The target is a DUF4197 domain-containing protein from Gammaproteobacteria.

Target sequence: MRLLTAITLSGSLLALSACAGLGGSNTGSASGSATASTNSSVATQSQTQQFIAAVESKRGTALTAAEKIQLQGLAGATKLGLNNAQSGFLDKIGAQVGLDGTVVAALFPQAGKPVSESSVVSKLESKLGKKLTSADQAAVKAATSLRNNSVGGLKSTLASNIGSRIGMDASVVESLLPLLGF

Starting binder sequence: DDDDDEGEEIFLFIIIFLSNFSRAETPEELLEAAETIIEEIEERKDDDHIEEFKYYLEAIEQDILEAIEEEQ

A model of the two together, with the target as the first chain:
Amino acid sequence: MRLLTAITLSGSLLALSACAGLGGSNTGSASGSATASTNSSVATQSQTQQFIAAVESKRGTALTAAEKIQLQGLAGATKLGLNNAQSGFLDKIGAQVGLDGTVVAALFPQAGKPVSESSVVSKLESKLGKKLTSADQAAVKAATSLRNNSVGGLKSTLASNIGSRIGMDASVVESLLPLLGF
Amino acid sequence: DDDDDEGEEIFLFIIIFLSNFSRAETPEELLEAAETIIEEIEERKDDDHIEEFKYYLEAIEQDILEAIEEEQ
Repeated sequence: MRLLTAITLSGSLLALSACAGLGGSNTGSASGSATASTNSSVATQSQTQQFIAAVESKRGTALTAAEKIQLQGLAGATKLGLNNAQSGFLDKIGAQVGLDGTVVAALFPQAGKPVSESSVVSKLESKLGKKLTSADQAAVKAATSLRNNSVGGLKSTLASNIGSRIGMDASVVESLLPLLGF
Repeated sequence: DDDDDEGEEIFLFIIIFLSNFSRAETPEELLEAAETIIEEIEERKDDDHIEEFKYYLEAIEQDILEAIEEEQ
């Protein structure tokens, strides 16, 4: 019954959580994810609160605490996936053309938005000071296409899943996704 | 294959999580959905991206448990 001891009617901890008391969360704020909260949850939390507020406004009713956690989890996992797709993309194109990862990351800082294949090639050529070979261009464009497909798939899946869960049109949810920073 | 699919495994886990987590109707089901993915990931912990996702899921589990305690 240890899991079931969590059944207590304690609204005071909920109020702390609701205050973005994420900072006031006594147990988990530092320990629960040195890596995950540092890289994902801190930035995502502020954006997620704005997204939830916009969802509530569009739906016309408040989300329950369970629905808010559900949306937080879905949004955070999606942002993690977008960040990983970006990291893989940067690694591939950097290795392809011989640029340091820090340099490539500075050229393409946005993780959650599609990027033009020709723009990627042009930015790499400008940084290198030379034209890419045809083989390097093709590889960079293929990596860019894969990244863009991953971005689109994750965002479409997120919007569809949220819309189904809370009874909103997926296209409305998708229009709110930029509030999450993608 | 010779193609670099390094990020593909983590994307599969994320897609599965999105589907399972979005279908949960109770906080207990939310917890189960997260735990299911964590167990699957434990079998494949040779990748830093997978470890990052595991830590994220563990953080969500803590949030769910706190919400259960506060609502119940």

All structures and substitution effects described here are computational predictions, not measurements.

## Mutant 1: F11I

Binder Phe11, in helix 1, rests against target Ser150 and Leu154. Could F11I loosen the predicted grip?

Result: No, the modelled grip tightens greatly, and this mutant becomes the incumbent. The binder repositions, with Ile11 touching target Ala85 and Leu154. A compact, branched side chain probably fits between these helical residues better than a broad ring.

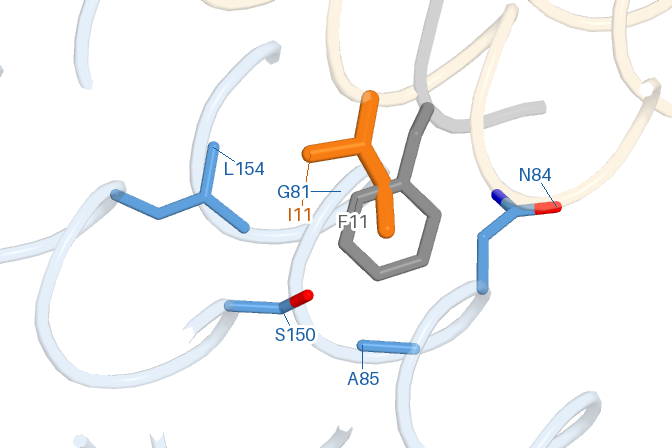
F11I near target Ala85, Ser150 and Leu154, with the old side chain gray, the new one orange and target residues blue. Throughout, dashed lines are the polar contacts of just the one model drawn; some don't hold up in repeat predictions, and the text doesn't count them.

## Mutant 2: I10Q/H49Y

Binder Ile10 and His49 (helix 3) both touch target Asn84, the histidine through a hydrogen bond. Which is predicted to bind more strongly, I10Q/H49Y or the incumbent?

Result: The incumbent, by far. Gln10 hydrogen-bonds to target Asn84, but Tyr49 only touches it. The binder moves, and its Ile11 and Ile14 lose target Ala85 and Leu80, respectively. Lost nonpolar packing may matter, though either substitution could be responsible.

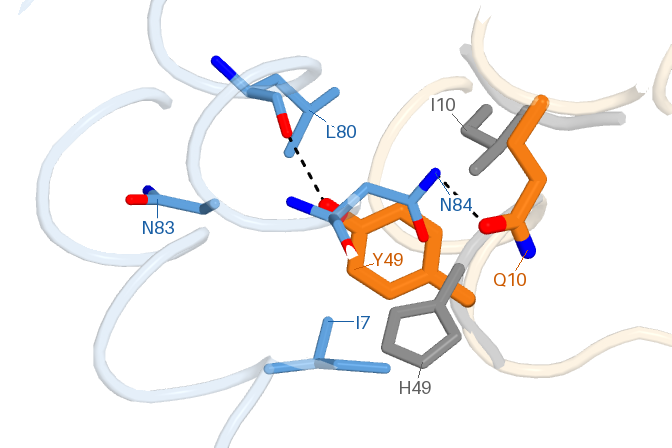
I10Q/H49Y beside target Leu80, Asn83 and Asn84.

## Mutant 3: E25D/Y56R

Binder loop residue Glu25 grazes target Arg165. Binder Tyr56 lies against target Gly76, Ala77 and Leu80 and hydrogen-bonds to the backbone of Gly73 and Ala77. Does E25D/Y56R enhance predicted binding?

Result: No, it is greatly diminished, and the binder cannot be placed reliably. Losing the well-seated ring seems the likelier cause, but the substitutions are not separated.

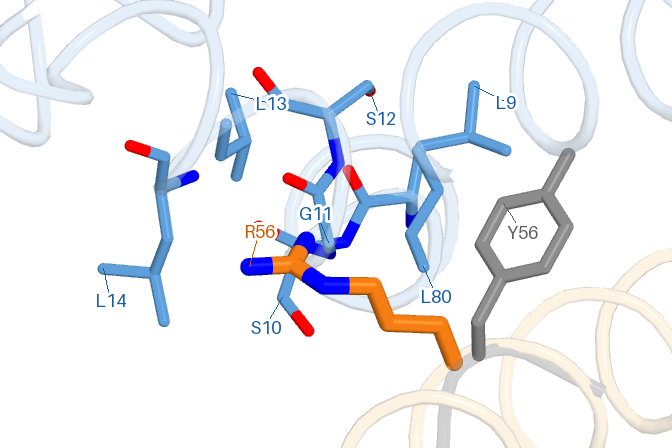
Y56R overlaid on the earlier design's pose, near target Leu13, Leu14 and Leu80.

## Mutant 4: I11N/A59I

Binder Ile11 touches target Ala85 and Leu154, while binder Ala59 has no lasting contact. Could I11N/A59I cost some predicted grip?

Result: Yes, the modelled grip loosens. In an altered pose, Asn11 hydrogen-bonds to target Asn84 and the Gly81 backbone, and Ile59 stays unengaged. The new bonds probably fail to repay the lost hydrophobic contacts.

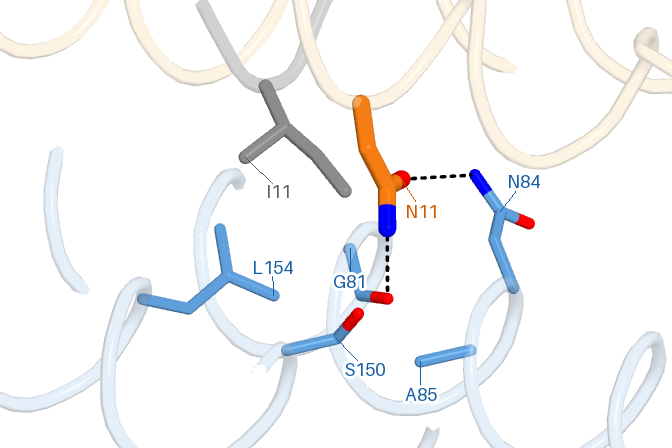
I11N among target Gly81, Asn84, Ala85 and Leu154.

## Mutant 5: I15A

Binder Ile15 only brushes target Leu154 and Thr157. How does I15A rank against the incumbent in predicted affinity?

Result: The incumbent is expected to bind more strongly. Ala15 keeps just a faint contact with target Thr157, and the binder resettles. Even loosely fitting hydrophobic bulk may help position helix 1.

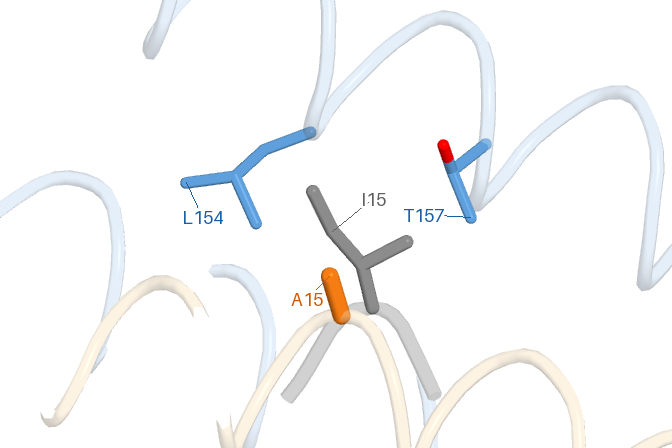
I15A opposite target Leu154 and Thr157.

## Mutant 6: Y56F/E71Q

Binder Tyr56 offers the target both ring contacts and hydrogen bonds, whereas binder Glu71 is unengaged. Is predicted binding enhanced by Y56F/E71Q?

Result: No, it is essentially unaltered, so the incumbent stays. Phe56 loses the hydrogen bonds but covers target Gly73, Gly76, Ala77 and Leu80. Binder Ile60 also reaches Gly73, and Gln71 remains free. The ring apparently matters more than its hydroxyl, plausibly because glycine and alanine leave a flat surface to lie on.

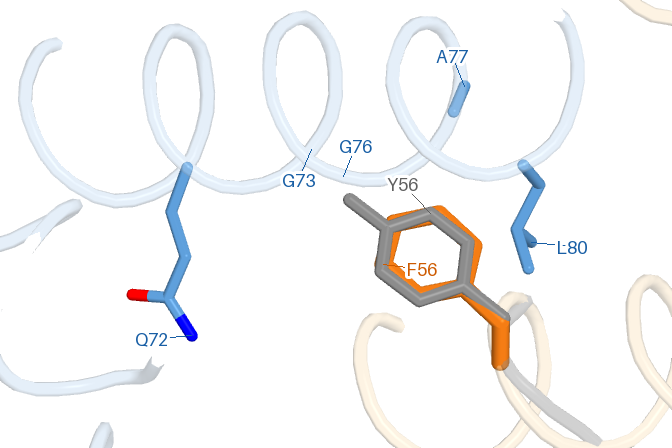
Y56F, with the old binder overlaid on the new pose, near target Gly73, Gly76, Ala77 and Leu80.

## Mutant 7: L30N

Binder Leu30, in helix 2, leans on target Gln70. Might L30N weaken the predicted hold?

Result: Yes, the modelled hold loosens sharply. Asn30 merely skims target Ile69 and Gln70, the binder moves, and the backbone hydrogen bond linking binder Leu18 to target Asn161 disappears. A small polar side chain seems unable to support this contact.

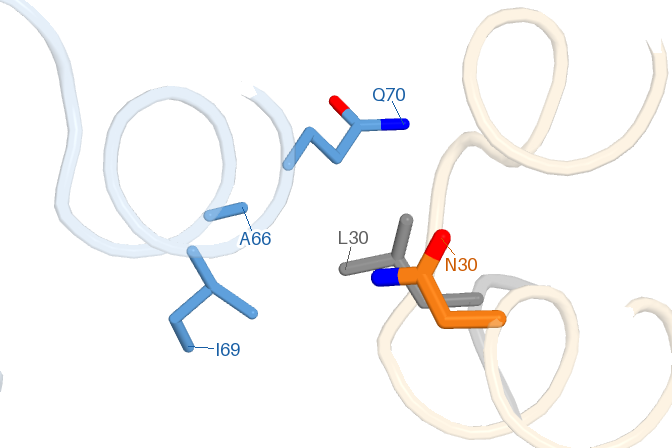
L30N near target Ala66, Ile69 and Gln70.

## Mutant 8: H49Y/Y56F

Binder His49 hydrogen-bonds to target Asn84, and binder Tyr56 to the backbone of target Gly73 and Ala77. Which should bind more strongly, H49Y/Y56F or the incumbent?

Result: The prediction favors the incumbent. Tyr49 touches target Thr35, Asn83, Asn84 and Ser87 without a hydrogen bond, while Phe56 sits as in mutant 6. Since Y56F was tolerated there, losing the histidine's bond is the likelier cause.

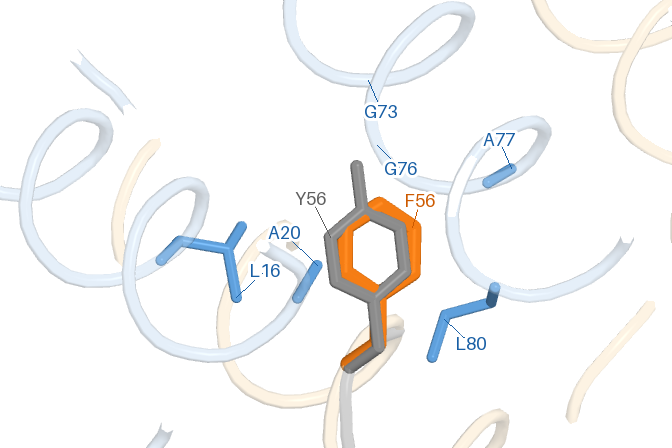
Y56F, with the old binder overlaid on the new pose, beside target Gly73, Gly76, Ala77 and Leu80.

## Mutant 9: F21K/L30H

Binder Phe21 covers target Gln70, Gly73 and Leu74 and forms a backbone hydrogen bond with Gln70, which binder Leu30 also touches. Does F21K/L30H improve predicted binding?

Result: No, it falls steeply, and no dependable binding arrangement emerges. Making both hydrophobic residues polar probably dismantles the packing around target Gln70, though their shares are unknown.

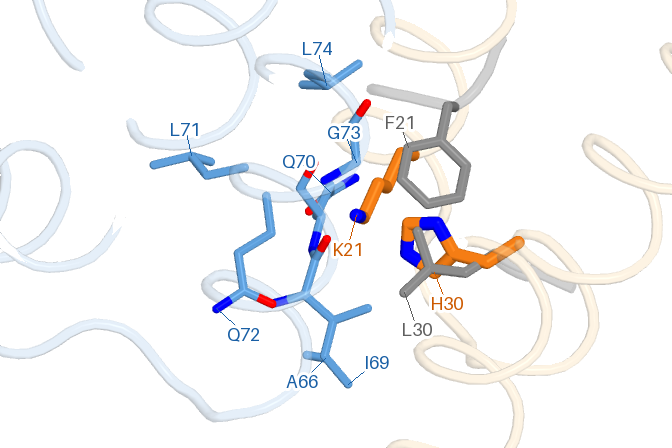
F21K/L30H overlaid on the earlier design's pose, near target Gln70, Gly73 and Leu74.

## Mutant 10: S19N/L30M

Binder Ser19 lightly touches target Thr157 and Asn161, and binder Leu30 meets target Gln70. Could S19N/L30M cost the binder some predicted grip?

Result: No, the modelled grip tightens, making this the incumbent. Asn19 hydrogen-bonds to target Asn161, while Met30 keeps Gln70 and adds Ala66. Both side chains reach farther than before, and either or both may explain the gain.

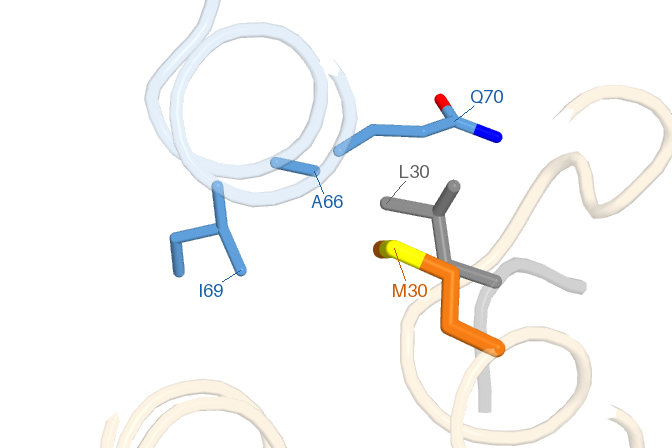
L30M beside target Ala66, Ile69 and Gln70.

## Mutant 11: E6H/Y56R

Binder Glu6 makes no persistent contact, while binder Tyr56 lies over target Gly73, Gly76 and Ala77. How does E6H/Y56R compare with the incumbent in predicted strength?

Result: The incumbent appears far stronger. His6 stays free, Arg56 ends up against target Leu13 and Leu80, and the displaced binder's His49 loses target Asn84. Together with mutant 3, this suggests that a flexible, charged chain cannot replace the ring.

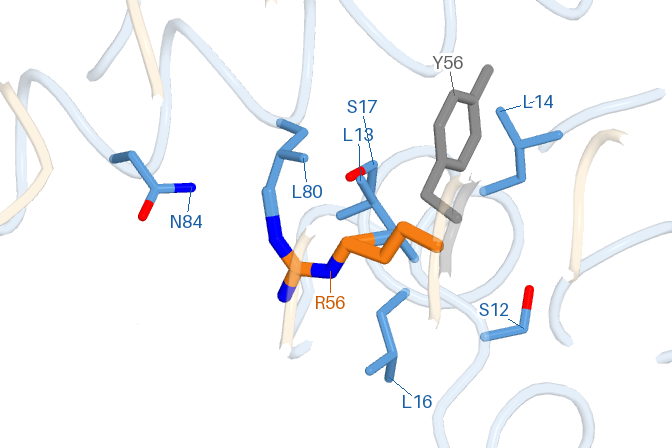
Y56R near target Leu13, Leu80 and Asn84.

## Mutant 12: L18I

Binder Leu18 touches target Leu74 and Thr157 and shares a backbone hydrogen bond with Asn161. Is predicted binding enhanced by L18I?

Result: No, it is about the same, and the substitution is not kept. Ile18 contacts target Leu74, Thr78, Thr157 and Asn161 without that bond, while binder Ser22 gains one to Asn161. The site seems to accept either hydrophobic shape.

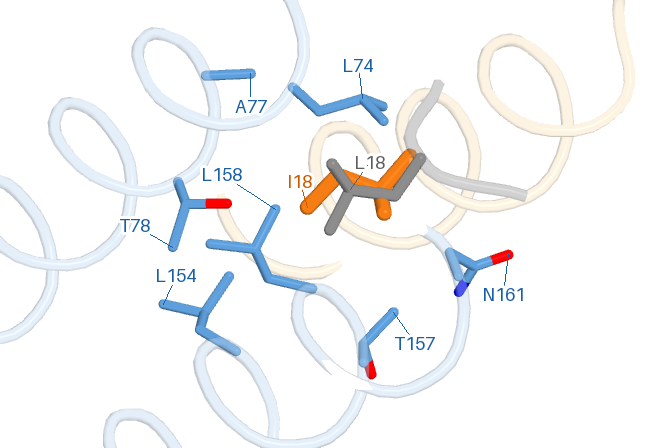
L18I among target Leu74, Thr78, Thr157 and Asn161.

## Mutant 13: M30R/Y55I

Binder Met30 rests on target Ala66 and Gln70, and binder Tyr55 grazes target Ala20 and Gly21. Could M30R/Y55I loosen the predicted grip?

Result: Yes, the modelled grip slackens. Arg30 keeps target Gln70 but loses Ala66 and sits close to the like-charged Arg165. Repulsion is a plausible cause, although Ile55 also drops out of contact.

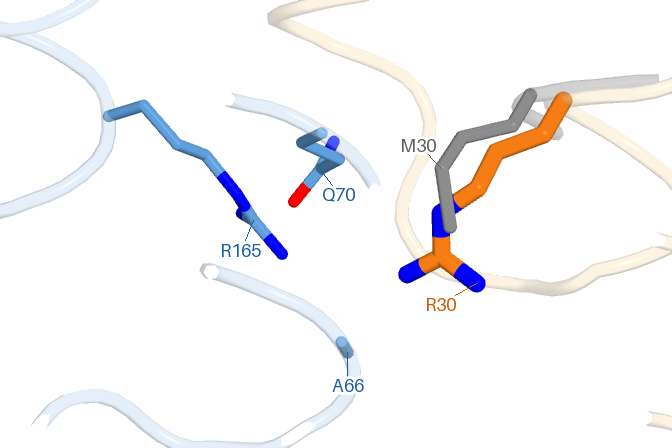
M30R near target Ala66, Gln70 and Arg165.

## Mutant 14: E52D/I64Y

In binder helix 3, Glu52 lies against target Leu80 and Ile64 brushes target Ile69. Which has the higher predicted affinity, E52D/I64Y or the incumbent?

Result: The incumbent, by a wide margin. Asp52 no longer reaches the target. Tyr64 settles on target Ile69, but the binder moves and its Met30 loses target Ala66. The shorter acid, the bulkier ring or both may unseat it.

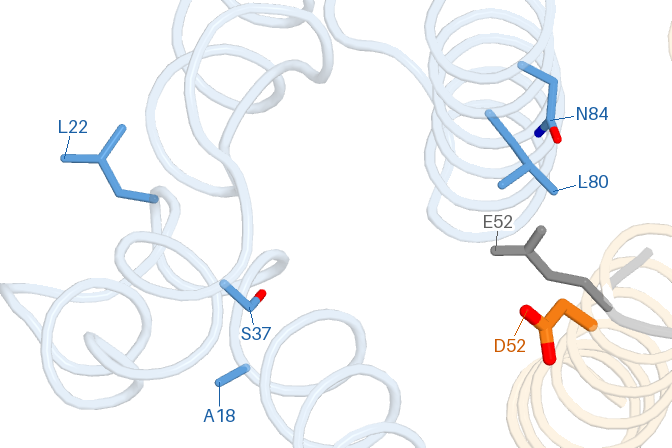
E52D near target Leu80 and Asn84.

## Mutant 15: I11Q

Binder Ile11 sits against target Ala85 and Leu154. Does I11Q enhance predicted binding?

Result: No, it is diminished. Gln11 turns to target Gly81 and hydrogen-bonds to its backbone. Binder Glu8, Ile14 and Ser22 also lose their links to target Leu146, Ala77 and Gln70, respectively. This single substitution supports the inference from mutant 4 that hydrophobic fit is worth more here than a hydrogen bond.

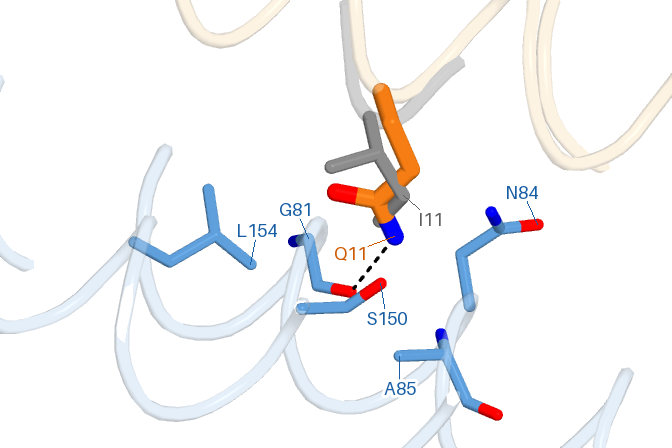
I11Q among target Gly81, Ala85 and Leu154.

## Mutant 16: S22G/D63I

Binder Ser22 touches target Leu74 and Asn161 and has a backbone hydrogen bond with Gln70. Binder Asp63 skims target Ile69. Might S22G/D63I cost some predicted grip?

Result: No, the modelled grip tightens, and this mutant becomes the incumbent. Gly22 retains only the Gln70 bond, and Ile63 nestles against target Ile69. The binder repositions, losing the bond between its Leu18 and target Asn161. Replacing a charge beside a hydrophobic residue may help, as may the room glycine leaves, but neither is tested alone.

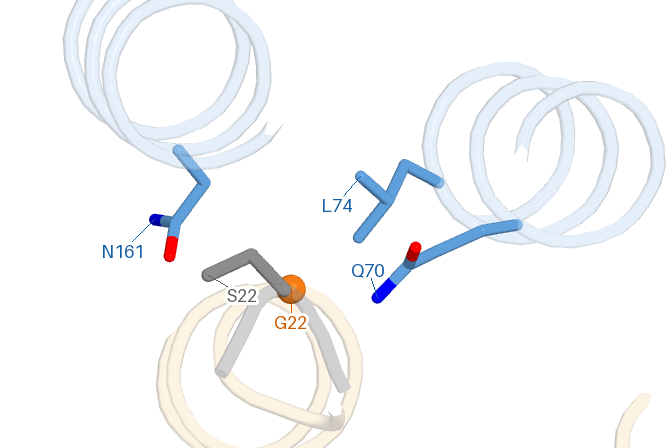
S22G beside target Gln70, Leu74 and Asn161.

## Mutant 17: D3H/I60M

Binder Asp3 is unengaged, and binder Ile60 rests on target Gly73. Is D3H/I60M or the incumbent predicted to bind more strongly?

Result: Neither; they look equivalent, so the incumbent stays. Despite some movement of the binder, Met60 still covers target Gly73 and His3 remains free. Either nonpolar side chain seems adequate at position 60.

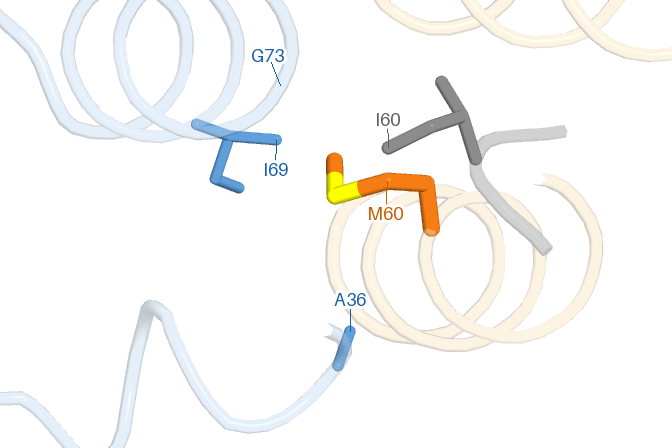
I60M near target Ile69 and Gly73.

## What the predictions favor

The best design overall is mutant 16, carrying F11I/S19N/S22G/L30M/D63I. It has a confidently modelled interface and is predicted to bind far more strongly than the starting binder.

Final binder sequence: DDDDDEGEEIILFIIIFLNNFGRAETPEEMLEAAETIIEEIEERKDDDHIEEFKYYLEAIEQIILEAIEEEQ

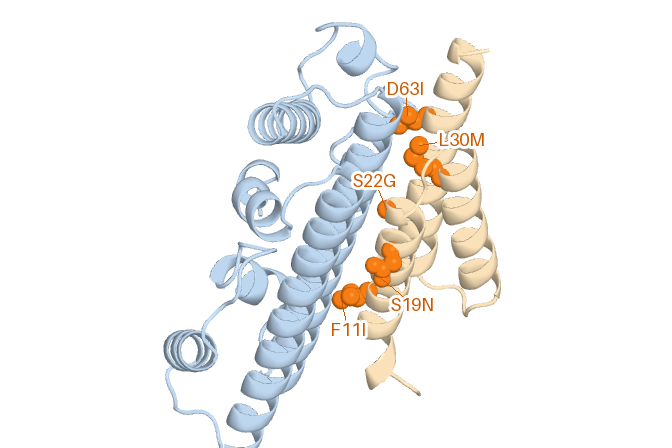
The final complex, with the target pale blue, the binder pale orange and side chains that differ from the start as orange spheres.

The predictions favor a largely hydrophobic face along the target helix running from Ala66 to Ser87, extending to Leu154 and Thr157. In binder helix 1, position 11 prefers isoleucine to phenylalanine or a polar amide, position 15 needs more bulk than alanine, and position 18 accepts leucine or isoleucine. Binder Ile10, Ile14, Phe17 and Phe21 complete this face, though none is tested alone.

In binder helix 2, position 30 suits leucine or methionine against target Gln70. In helix 3, position 56 appears to need an aromatic ring over the target's glycine and alanine patch, with the hydroxyl optional. Nonpolar residues fit at positions 60 and 63, and Glu52 reaches target Leu80 where aspartate does not.

The favored design also hydrogen-bonds through His49 to target Asn84, through Asn19 to target Asn161, and through backbone bonds from Phe21, Gly22 and Ala24 to target Gln70, with Ala24 also reaching Arg165. The predictions caution against trading hydrophobic packing for new hydrogen bonds, putting tyrosine at 49 or arginine at 56, and bringing positive charge near target Arg165.